Notes on a minibinder for MutT

The surface this binder covers has a hydrophobic patch, formed by a helix and the loop after it, beside strands rich in arginine. It belongs to the 8-oxo-dGTP pyrophosphatase MutT, a NUDIX family enzyme from Acetobacteraceae. All structures and binding changes here are computed, and none is measured.

Target sequence: MPDGMMLGGGTPAGELRRQCAAVPLLGAAGDLRVVLVTSRETRRWVVPKGWVEPGEAPHVSAAREAFEEAGLEGEAEADPLGIYAYDKRKANGVLLPCEVLVFRYRVNRLLSEWPERHQRERRLFRPEAAAALVLEPDLARLLRSLATG

Starting binder, 68 residues: MSDEERIEILLALLKIIQESGDKKLKEEIIKIIREIMRDMDDDQEDELIIRFGKENPNSSVLQLVFRN

Predicted starting complex, target first:
Amino acid sequence: MPDGMMLGGGTPAGELRRQCAAVPLLGAAGDLRVVLVTSRETRRWVVPKGWVEPGEAPHVSAAREAFEEAGLEGEAEADPLGIYAYDKRKANGVLLPCEVLVFRYRVNRLLSEWPERHQRERRLFRPEAAAALVLEPDLARLLRSLATG
Amino acid sequence: MSDEERIEILLALLKIIQESGDKKLKEEIIKIIREIMRDMDDDQEDELIIRFGKENPNSSVLQLVFRN
Repeated sequence: MPDGMMLGGGTPAGELRRQCAAVPLLGAAGDLRVVLVTSRETRRWVVPKGWVEPGEAPHVSAAREAFEEAGLEGEAEADPLGIYAYDKRKANGVLLPCEVLVFRYRVNRLLSEWPERHQRERRLFRPEAAAALVLEPDLARLLRSLATG
Repeated sequence: MSDEERIEILLALLKIIQESGDKKLKEEIIKIIREIMRDMDDDQEDELIIRFGKENPNSSVLQLVFRN
């Protein structure tokens, strides 16, 4: 669900904050691959994700995160694939509930140089494997839905 | 060792991690799993992940082992 929601820190406790994520896809039906990257601190396999920029459509923000985090050129679909929620821990220990709008992203090219190349690993997974590796159950469900295509 | 034999060994090791309460044993088995996996290609790793995930859908073992 795209919207012009407020971004940044300082949101009151219990109010959801909006992030966006790309599920980057390569290949044809029956041979799809999902691009995942490792998170910087815990080194878990995740999708590229970030805050929705003010004045920008959420799928456009997701495409920029795909470039910055995963070194991808391509196009995000405007219609969301789905939503998942998680609690983000802030530096002061307060949990900030976050909602993540998830968009399919068609990969046109994997770049060899990109902003976070040295901070993250990048790997292609079959959708079922990606679903088994991510921590968030709703994200895993979205990824598995791509395997049944 | 055949690819299927390797995957069967890894599945058994993952199951030991899932069933053990011994943190030190888990850490040692994870090291062994990572050594065996170093020579696997992405398709073999995906097959391992998919097979374990199907048989153990509520397990957190894959997230523990595949943390980089």

At the start, binder helix 3 sets Asp42, Glu45 and Asp46 against target Arg123 and Asp43 against target Arg33, while its Ile49 and Ile50 cover target Ala129. Gln63 in binder helix 4 lies over target Leu133 and Leu135, and the binder's closing loop hydrogen-bonds to target Arg43, Trp45 and Glu121. Each step makes replacements in the best binder so far, called the parent.

Step 1. Glu45Gln+Glu47Asp, binder against the target: a predicted improvement on the parent. In helix 3, position 45 trades its salt bridge with target Arg123 for a hydrogen bond. Glu47 only grazes target Arg126, whereas Asp47 forms a salt bridge with it. The shorter side chain may place its polar end better, although the two effects cannot be separated. Both replacements are carried forward.

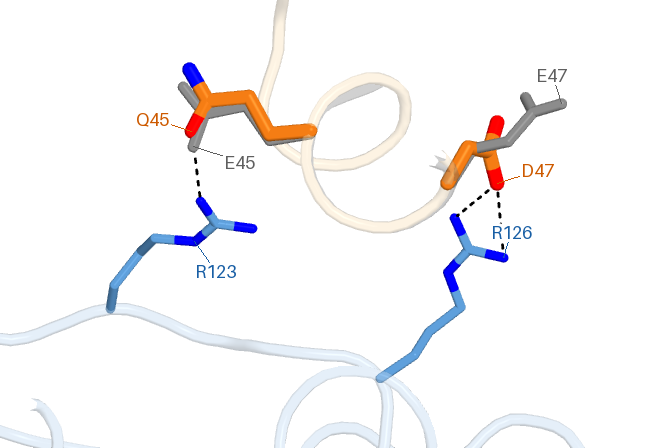
Glu45Gln+Glu47Asp beside target Arg123 and Arg126, with old side chains gray, new ones orange and target residues blue. Throughout, dashed lines are the polar contacts of just the one model drawn; the text follows the consensus of the predictions, so the two can differ.

Step 2. Predicted affinity following Lys54Leu+Leu62Ala, with the parent as reference, decreases sharply. Leucine at 54 in helix 3 cannot keep the lysine's salt bridge to target Glu128. In helix 4, Leu62 rests on target Ala132, which the small alanine hardly reaches. Either loss could matter, and a new hydrogen bond from binder Arg67 to the target Thr42 backbone does not compensate. The parent stays.

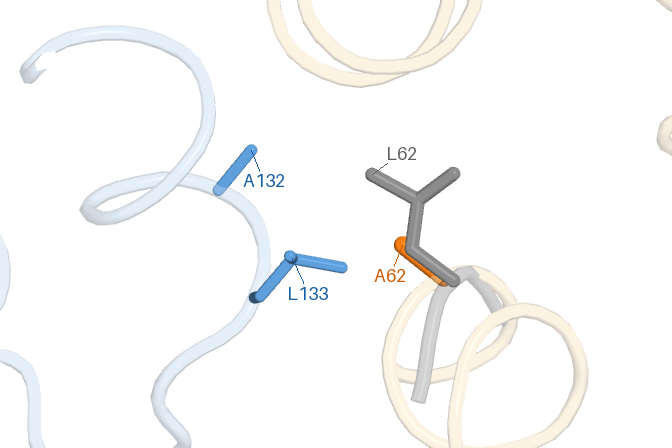
Leu62Ala with target Ala132 and Leu133.

Step 3. Variant Asp47Asn+Phe66Tyr, modelled against the target: a loss in affinity. The salt bridge from position 47 to target Arg126 becomes a hydrogen bond. In the binder loop, Tyr66 still lies against target Leu133 but lacks the backbone hydrogen bond that Phe66 makes to target Trp45, so the added hydroxyl may shift the loop. Neither replacement is kept.

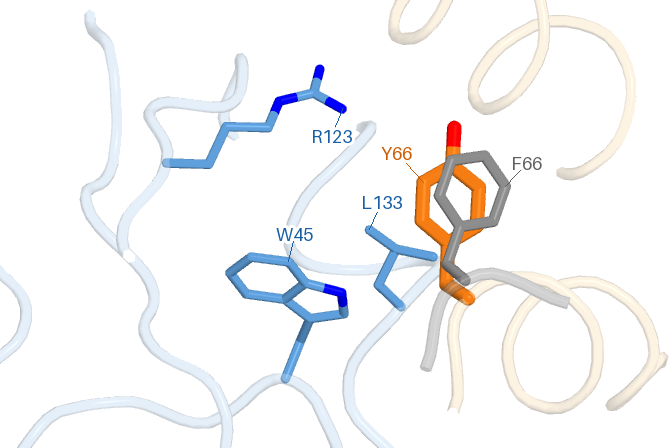
Phe66Tyr with target Trp45, Arg123 and Leu133.

Step 4. Ile49Val+Leu62Phe: a large predicted regression from the parent. The smaller Val49 keeps target Ala129 but exchanges target Phe125 for Leu133, and the bulkier Phe62 moves from target Ala132 to Leu133 as well. Backbone hydrogen bonds from binder Asp42 to target Arg123 and binder Phe66 to target Trp45 disappear. This suggests that resizing the central side chains disturbs both ends of the interface. The pair is dropped.

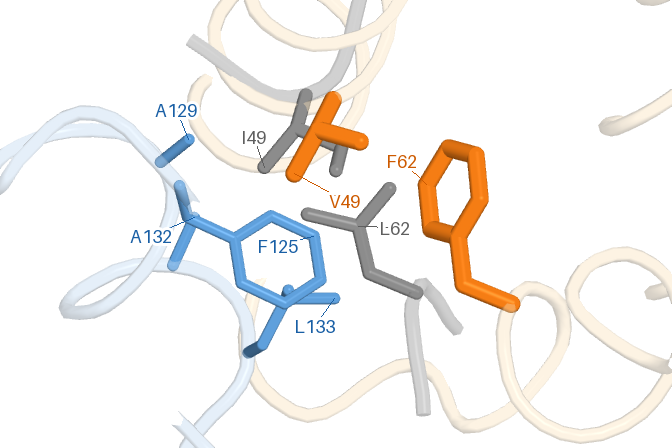
Ile49Val+Leu62Phe with target Phe125, Ala129, Ala132 and Leu133.

Step 5. Computed affinity following Ser59Pro increases over the parent's. Ser59 in helix 4 has no lasting contact with the target, while proline settles against target Leu133 and Leu135. Its rigid, nonpolar ring probably suits these leucines better than a hydroxyl does. Further along the binder, Gln63 gains contact with target Trp45, Arg67 bonds to the target Thr42 backbone, and the Asn68 backbone bonds to target Glu121. Pro59 joins the parent.

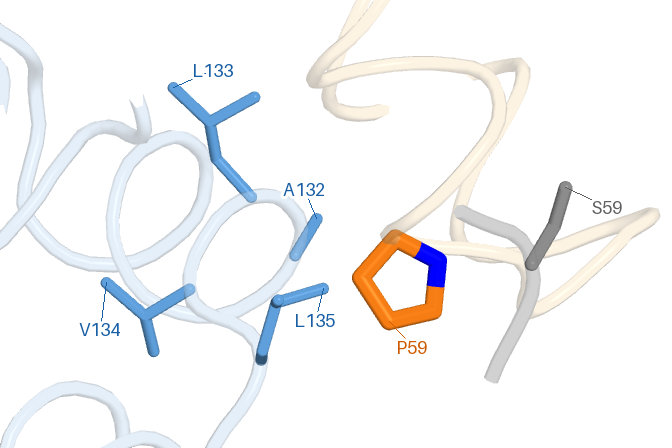
Ser59Pro, with the old binder laid onto the new pose, near target Leu133, Val134 and Leu135.

Step 6. Variant Asp47Asn, scored against the target: essentially no change in predicted affinity. A hydrogen bond again replaces the salt bridge to target Arg126, and binder Asp46 loses its packing against that arginine. A neutral polar partner seems sufficient at 47. This points to Phe66Tyr as the likelier cause of the loss in step 3, though the parent has since changed. Asp47 stays.

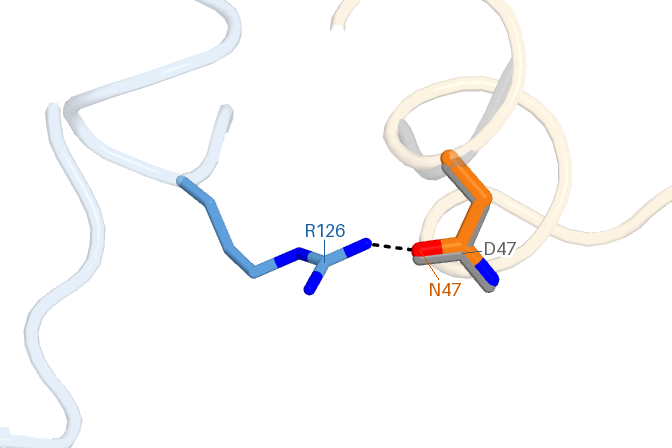
Asp47Asn with target Arg126.

Step 7. Ile50Thr+Gln63Lys, binder against the target: a large computed regression. In this parent, Gln63 touches target Arg44, Trp45, Leu133 and Leu135 and bonds to the backbones of Trp45 and Leu133. Lysine retains only Arg44, placing like charges together. Thr50 swaps the isoleucine's nonpolar contact with target Ala129 for a bond to its backbone, and binder Asp46 and Asp47 lose their salt bridges to target Arg126. Repulsion and lost bonds plausibly both contribute, and the pair is discarded.

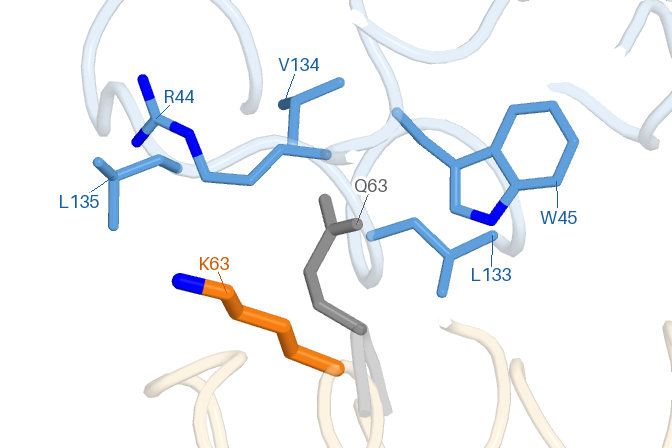
Gln63Lys with target Arg44, Trp45, Leu133 and Leu135.

Step 8. Expected affinity following Asp42Gln+Pro59Glu, relative to the parent, decreases. Gln42 gives up the aspartate's salt bridge and other contacts with target Arg123 and bonds to the target Leu124 backbone instead. Glu59 only brushes target Leu135, where proline covers both it and Leu133. Uncovering the leucines is a likely cost, given step 5, but position 42 may share the blame. The parent stands.

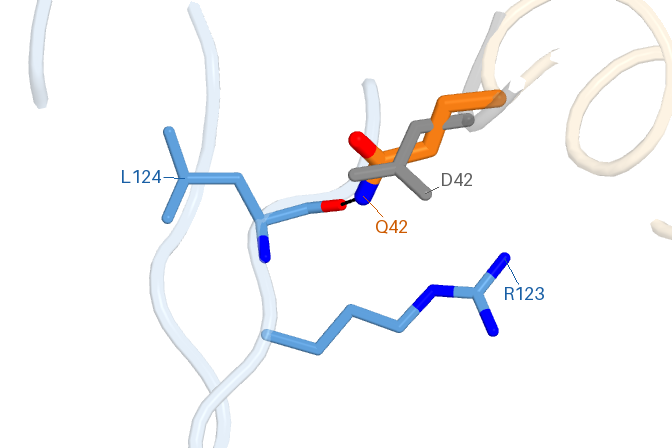
Asp42Gln with target Arg123 and Leu124.

Step 9. Variant Asp46Ile+Ser60Phe: a large loss in modelled affinity. Asp46 forms salt bridges with target Arg123 and Arg126 and bonds to the Arg126 backbone. Isoleucine still touches target Phe125 and Arg126, but its hydrocarbon side chain can make none of those polar links. Phe60 finds no stable partner, where serine just reaches target Leu135. The missing carboxylate is the more evident explanation, though it is not tested alone. Neither replacement is kept.

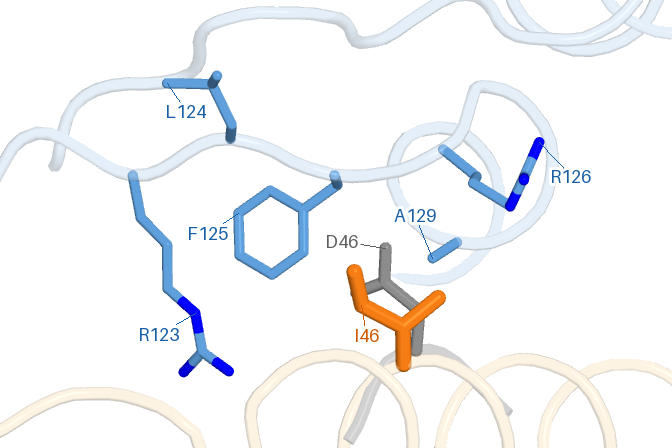
Asp46Ile with target Arg123, Phe125, Arg126 and Ala129.

Step 10. Ile49Gln+Lys54Val, binder against the target: a large predicted regression from the parent. The variant cannot be placed reliably on the target, so it offers no new contacts to interpret. In the parent, Ile49 covers target Phe125 and Ala129 and Lys54 pairs with target Glu128. Removing a hydrophobic contact and a charge pair together may leave helix 3 poorly anchored. The parent stays.

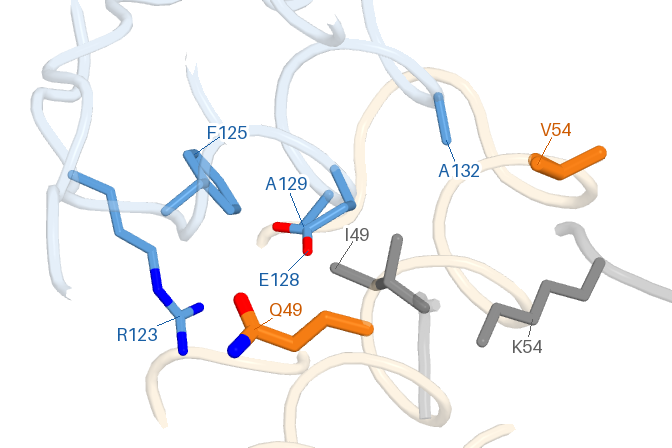
Ile49Gln+Lys54Val with target Phe125, Glu128 and Ala129.

Step 11. Predicted affinity following Asp42Tyr+Arg67Pro decreases from the parent's. Tyr42 leans on target Arg123 without the aspartate's salt bridge or backbone hydrogen bond. Arg67, despite nearby positive charges, bonds to the backbones of target Thr42 and Arg43, whereas proline makes only glancing contacts. Binder Asn68 also loses its backbone bond to target Glu121, perhaps because proline constrains the loop. Both replacements are dropped.

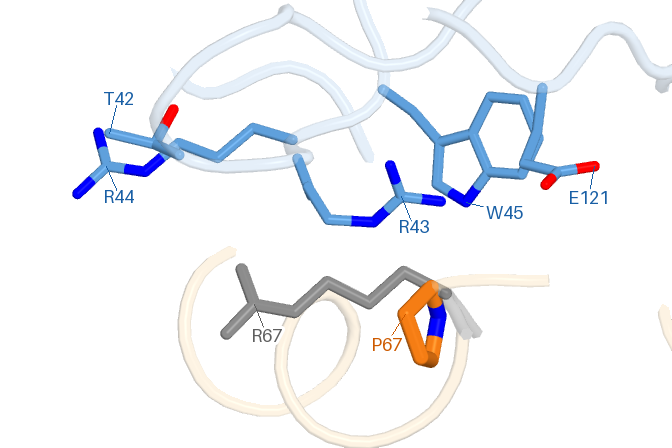
Arg67Pro with target Thr42, Arg43, Trp45 and Glu121.

Step 12. Variant Ser60His+Gln63Asn, scored against the target: a gain in predicted affinity. Asn63 keeps the glutamine's bonds to the target Trp45 and Leu133 backbones, although its packing narrows to target Arg44. Position 60 stays marginal, skimming target Arg44 instead of Leu135. Binder Ile49 now reaches target Leu133 and binder Pro59 reaches target Val134, while binder Asp42 and Asp46 lose polar links to target Arg123. The shorter amide may seat the hydrophobic surfaces better, but neither replacement is isolated. Both are carried forward.

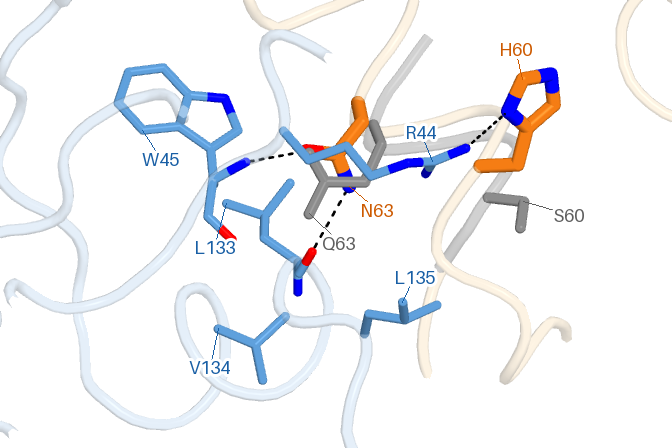
Ser60His+Gln63Asn with target Arg44, Trp45, Leu133, Val134 and Leu135.

Step 13. Asp47Trp+Arg67Asp: a large computed regression from the parent. Trp47 makes no steady contact, and target Arg126 loses its salt bridges to binder positions 46 and 47 and its bond to the binder Asp43 backbone. Asp67 turns a like-charge approach to target Arg43 into a salt bridge but gives up the bond to that residue's backbone. The disruption around Arg126 may outweigh the better charge match. The pair is discarded.

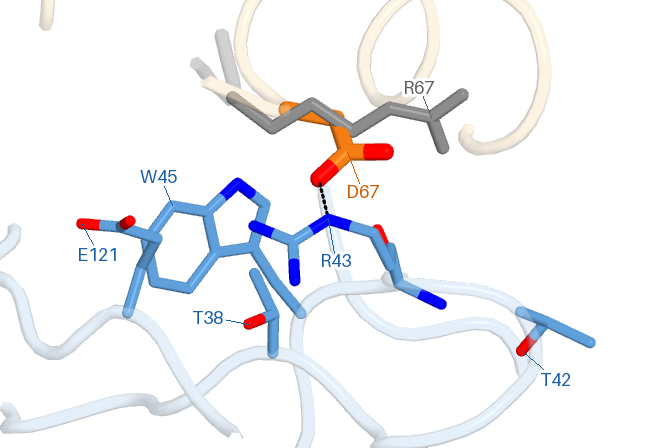
Arg67Asp with target Thr38, Thr42, Arg43, Trp45 and Glu121.

Step 14. Modelled affinity following Asn68Asp, with the parent as reference, is roughly maintained. The binder's terminal residue keeps its backbone hydrogen bonds to target Arg43 and Glu121. Its new negative charge lies near Glu121 at no evident cost, probably because the main chain does most of the work here. Asn68 stays.

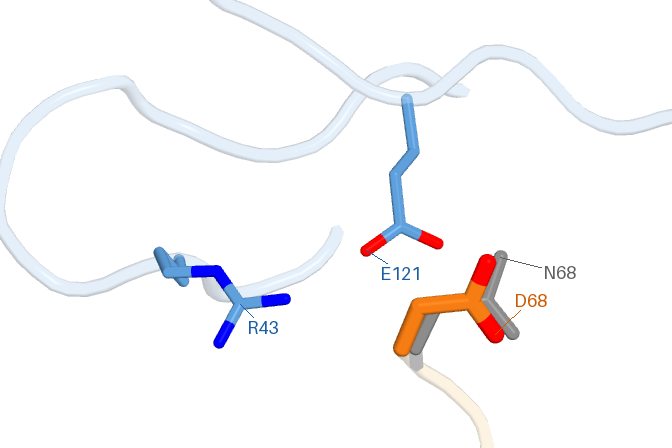
Asn68Asp with target Arg43 and Glu121.

Step 15. Variant Gln45Ser+Arg67Gln: a loss in expected affinity. Serine, like glutamine, hydrogen-bonds to target Arg123. Gln67 loses the arginine's packing against target Arg43 and its bond to that backbone, and only skims the nearby surface. The contacts point toward a looser loop, although an effect of the shorter side chain at 45 cannot be excluded. The parent stands.

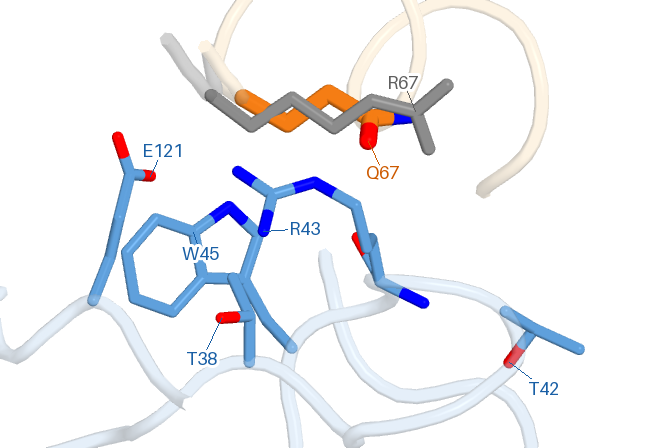
Arg67Gln with target Thr42, Arg43, Trp45 and Glu121.

Step 16. Arg67Val, binder against the target: no appreciable predicted change from the parent. Valine gives up the hydrogen bond to the target Arg43 backbone, but it removes the like-charge approach and nestles against target Thr38, Arg43 and Trp45. These effects appear to balance, suggesting that firm contact matters more here than a particular charge. Arg67 stays.

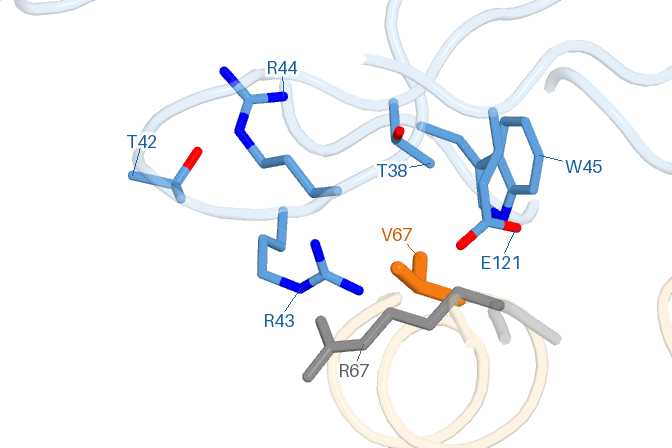
Arg67Val with target Thr38, Arg43 and Trp45.

Step 17. Computed affinity following Asp43Trp+Asp46Glu stays about level with the parent's. Trp43 loses the salt bridge to target Arg33 but lies against target Arg126 and keeps its backbone bond there. Glu46 reproduces the aspartate's contacts with target Phe125, Arg126 and Ala129, including the salt bridge. Either acid length seems acceptable at 46, at least in this pairing. The parent is retained.

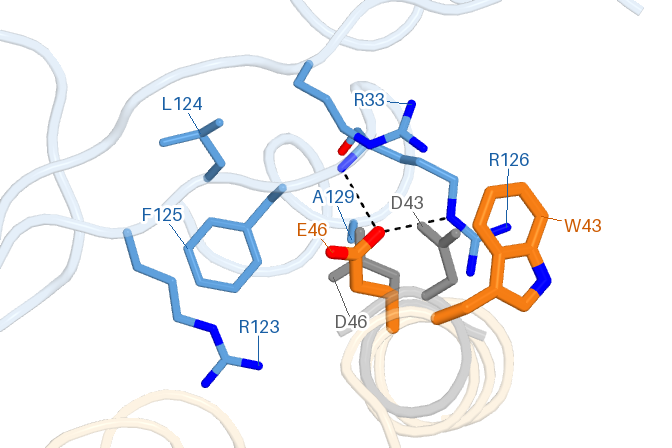
Asp43Trp+Asp46Glu with target Arg33, Phe125, Arg126 and Ala129.

Step 18. Variant Asn63Asp, scored against the target: a loss in predicted affinity. Aspartate gains a salt bridge with target Arg44 and touches Leu135, but the bonds to the target Trp45 and Leu133 backbones vanish, and binder Pro59 comes off target Leu133. An amide can both donate and accept hydrogen bonds, while a carboxylate only accepts, which probably explains why the charge pair is a poor exchange. Asn63 stays.

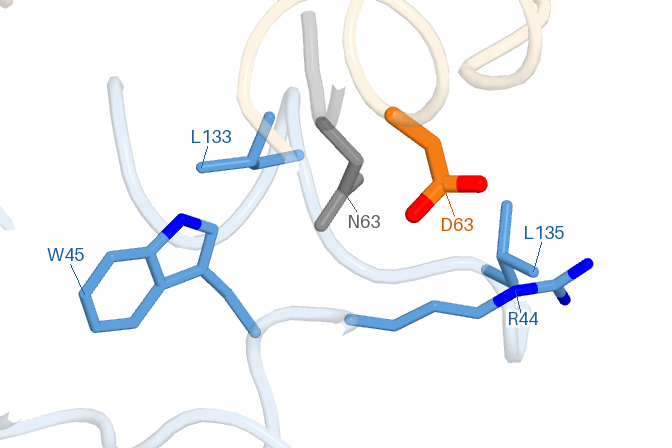
Asn63Asp with target Arg44, Trp45, Leu133 and Leu135.

The best design overall is the parent from step 12, carrying Glu45Gln+Glu47Asp+Ser59Pro+Ser60His+Gln63Asn. It is predicted to bind far better than the starting binder, and its interface is modelled with confidence.

Final binder: MSDEERIEILLALLKIIQESGDKKLKEEIIKIIREIMRDMDDDQQDDLIIRFGKENPNPHVLNLVFRN

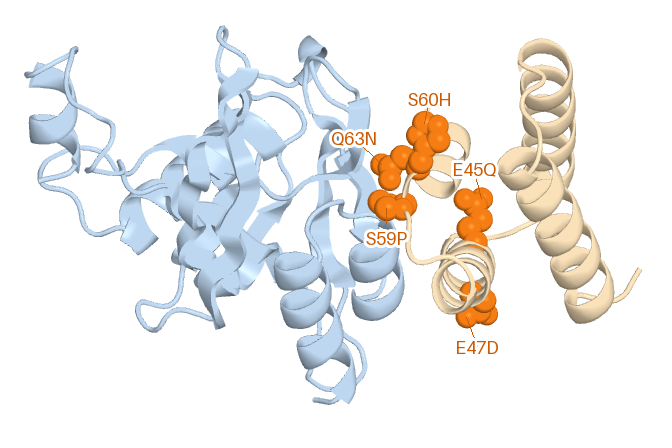
The whole final complex, with the target pale blue, the binder pale orange and side chains that differ from the start as orange spheres.

The predictions favor a binder with a hydrophobic center and polar contacts on either side. In the center, binder Ile49, Ile50 and Leu62 cover target Phe125, Ala129, Ala132 and Leu133, and binder Pro59 extends that cover to target Val134 and Leu135. Pro59 is the only replacement that gives a predicted gain by itself. On helix 3, the favored pattern is an acid at 46 and a short polar residue at 47 for target Arg126, glutamine at 45 for target Arg123, and probably retention of Asp42 and Lys54. Position 63 is best served by a neutral amide that bonds to the target backbone. In the binder loop, Phe66 is favored, 67 accepts arginine or valine, and 68 accepts asparagine or aspartate.

The predictions argue against aspartate at 63, even with a target arginine beside it. Less certainly, because these come from paired replacements, they also disfavor lysine at 63, glutamate at 59, hydrophobic residues at 46, 47 or 54, smaller or polar residues at 49 and 50, resizing Leu62, tyrosine at 66, and proline, glutamine or aspartate at 67. On this arginine-rich surface, a new salt bridge is not expected to help if it costs backbone hydrogen bonds or hydrophobic cover.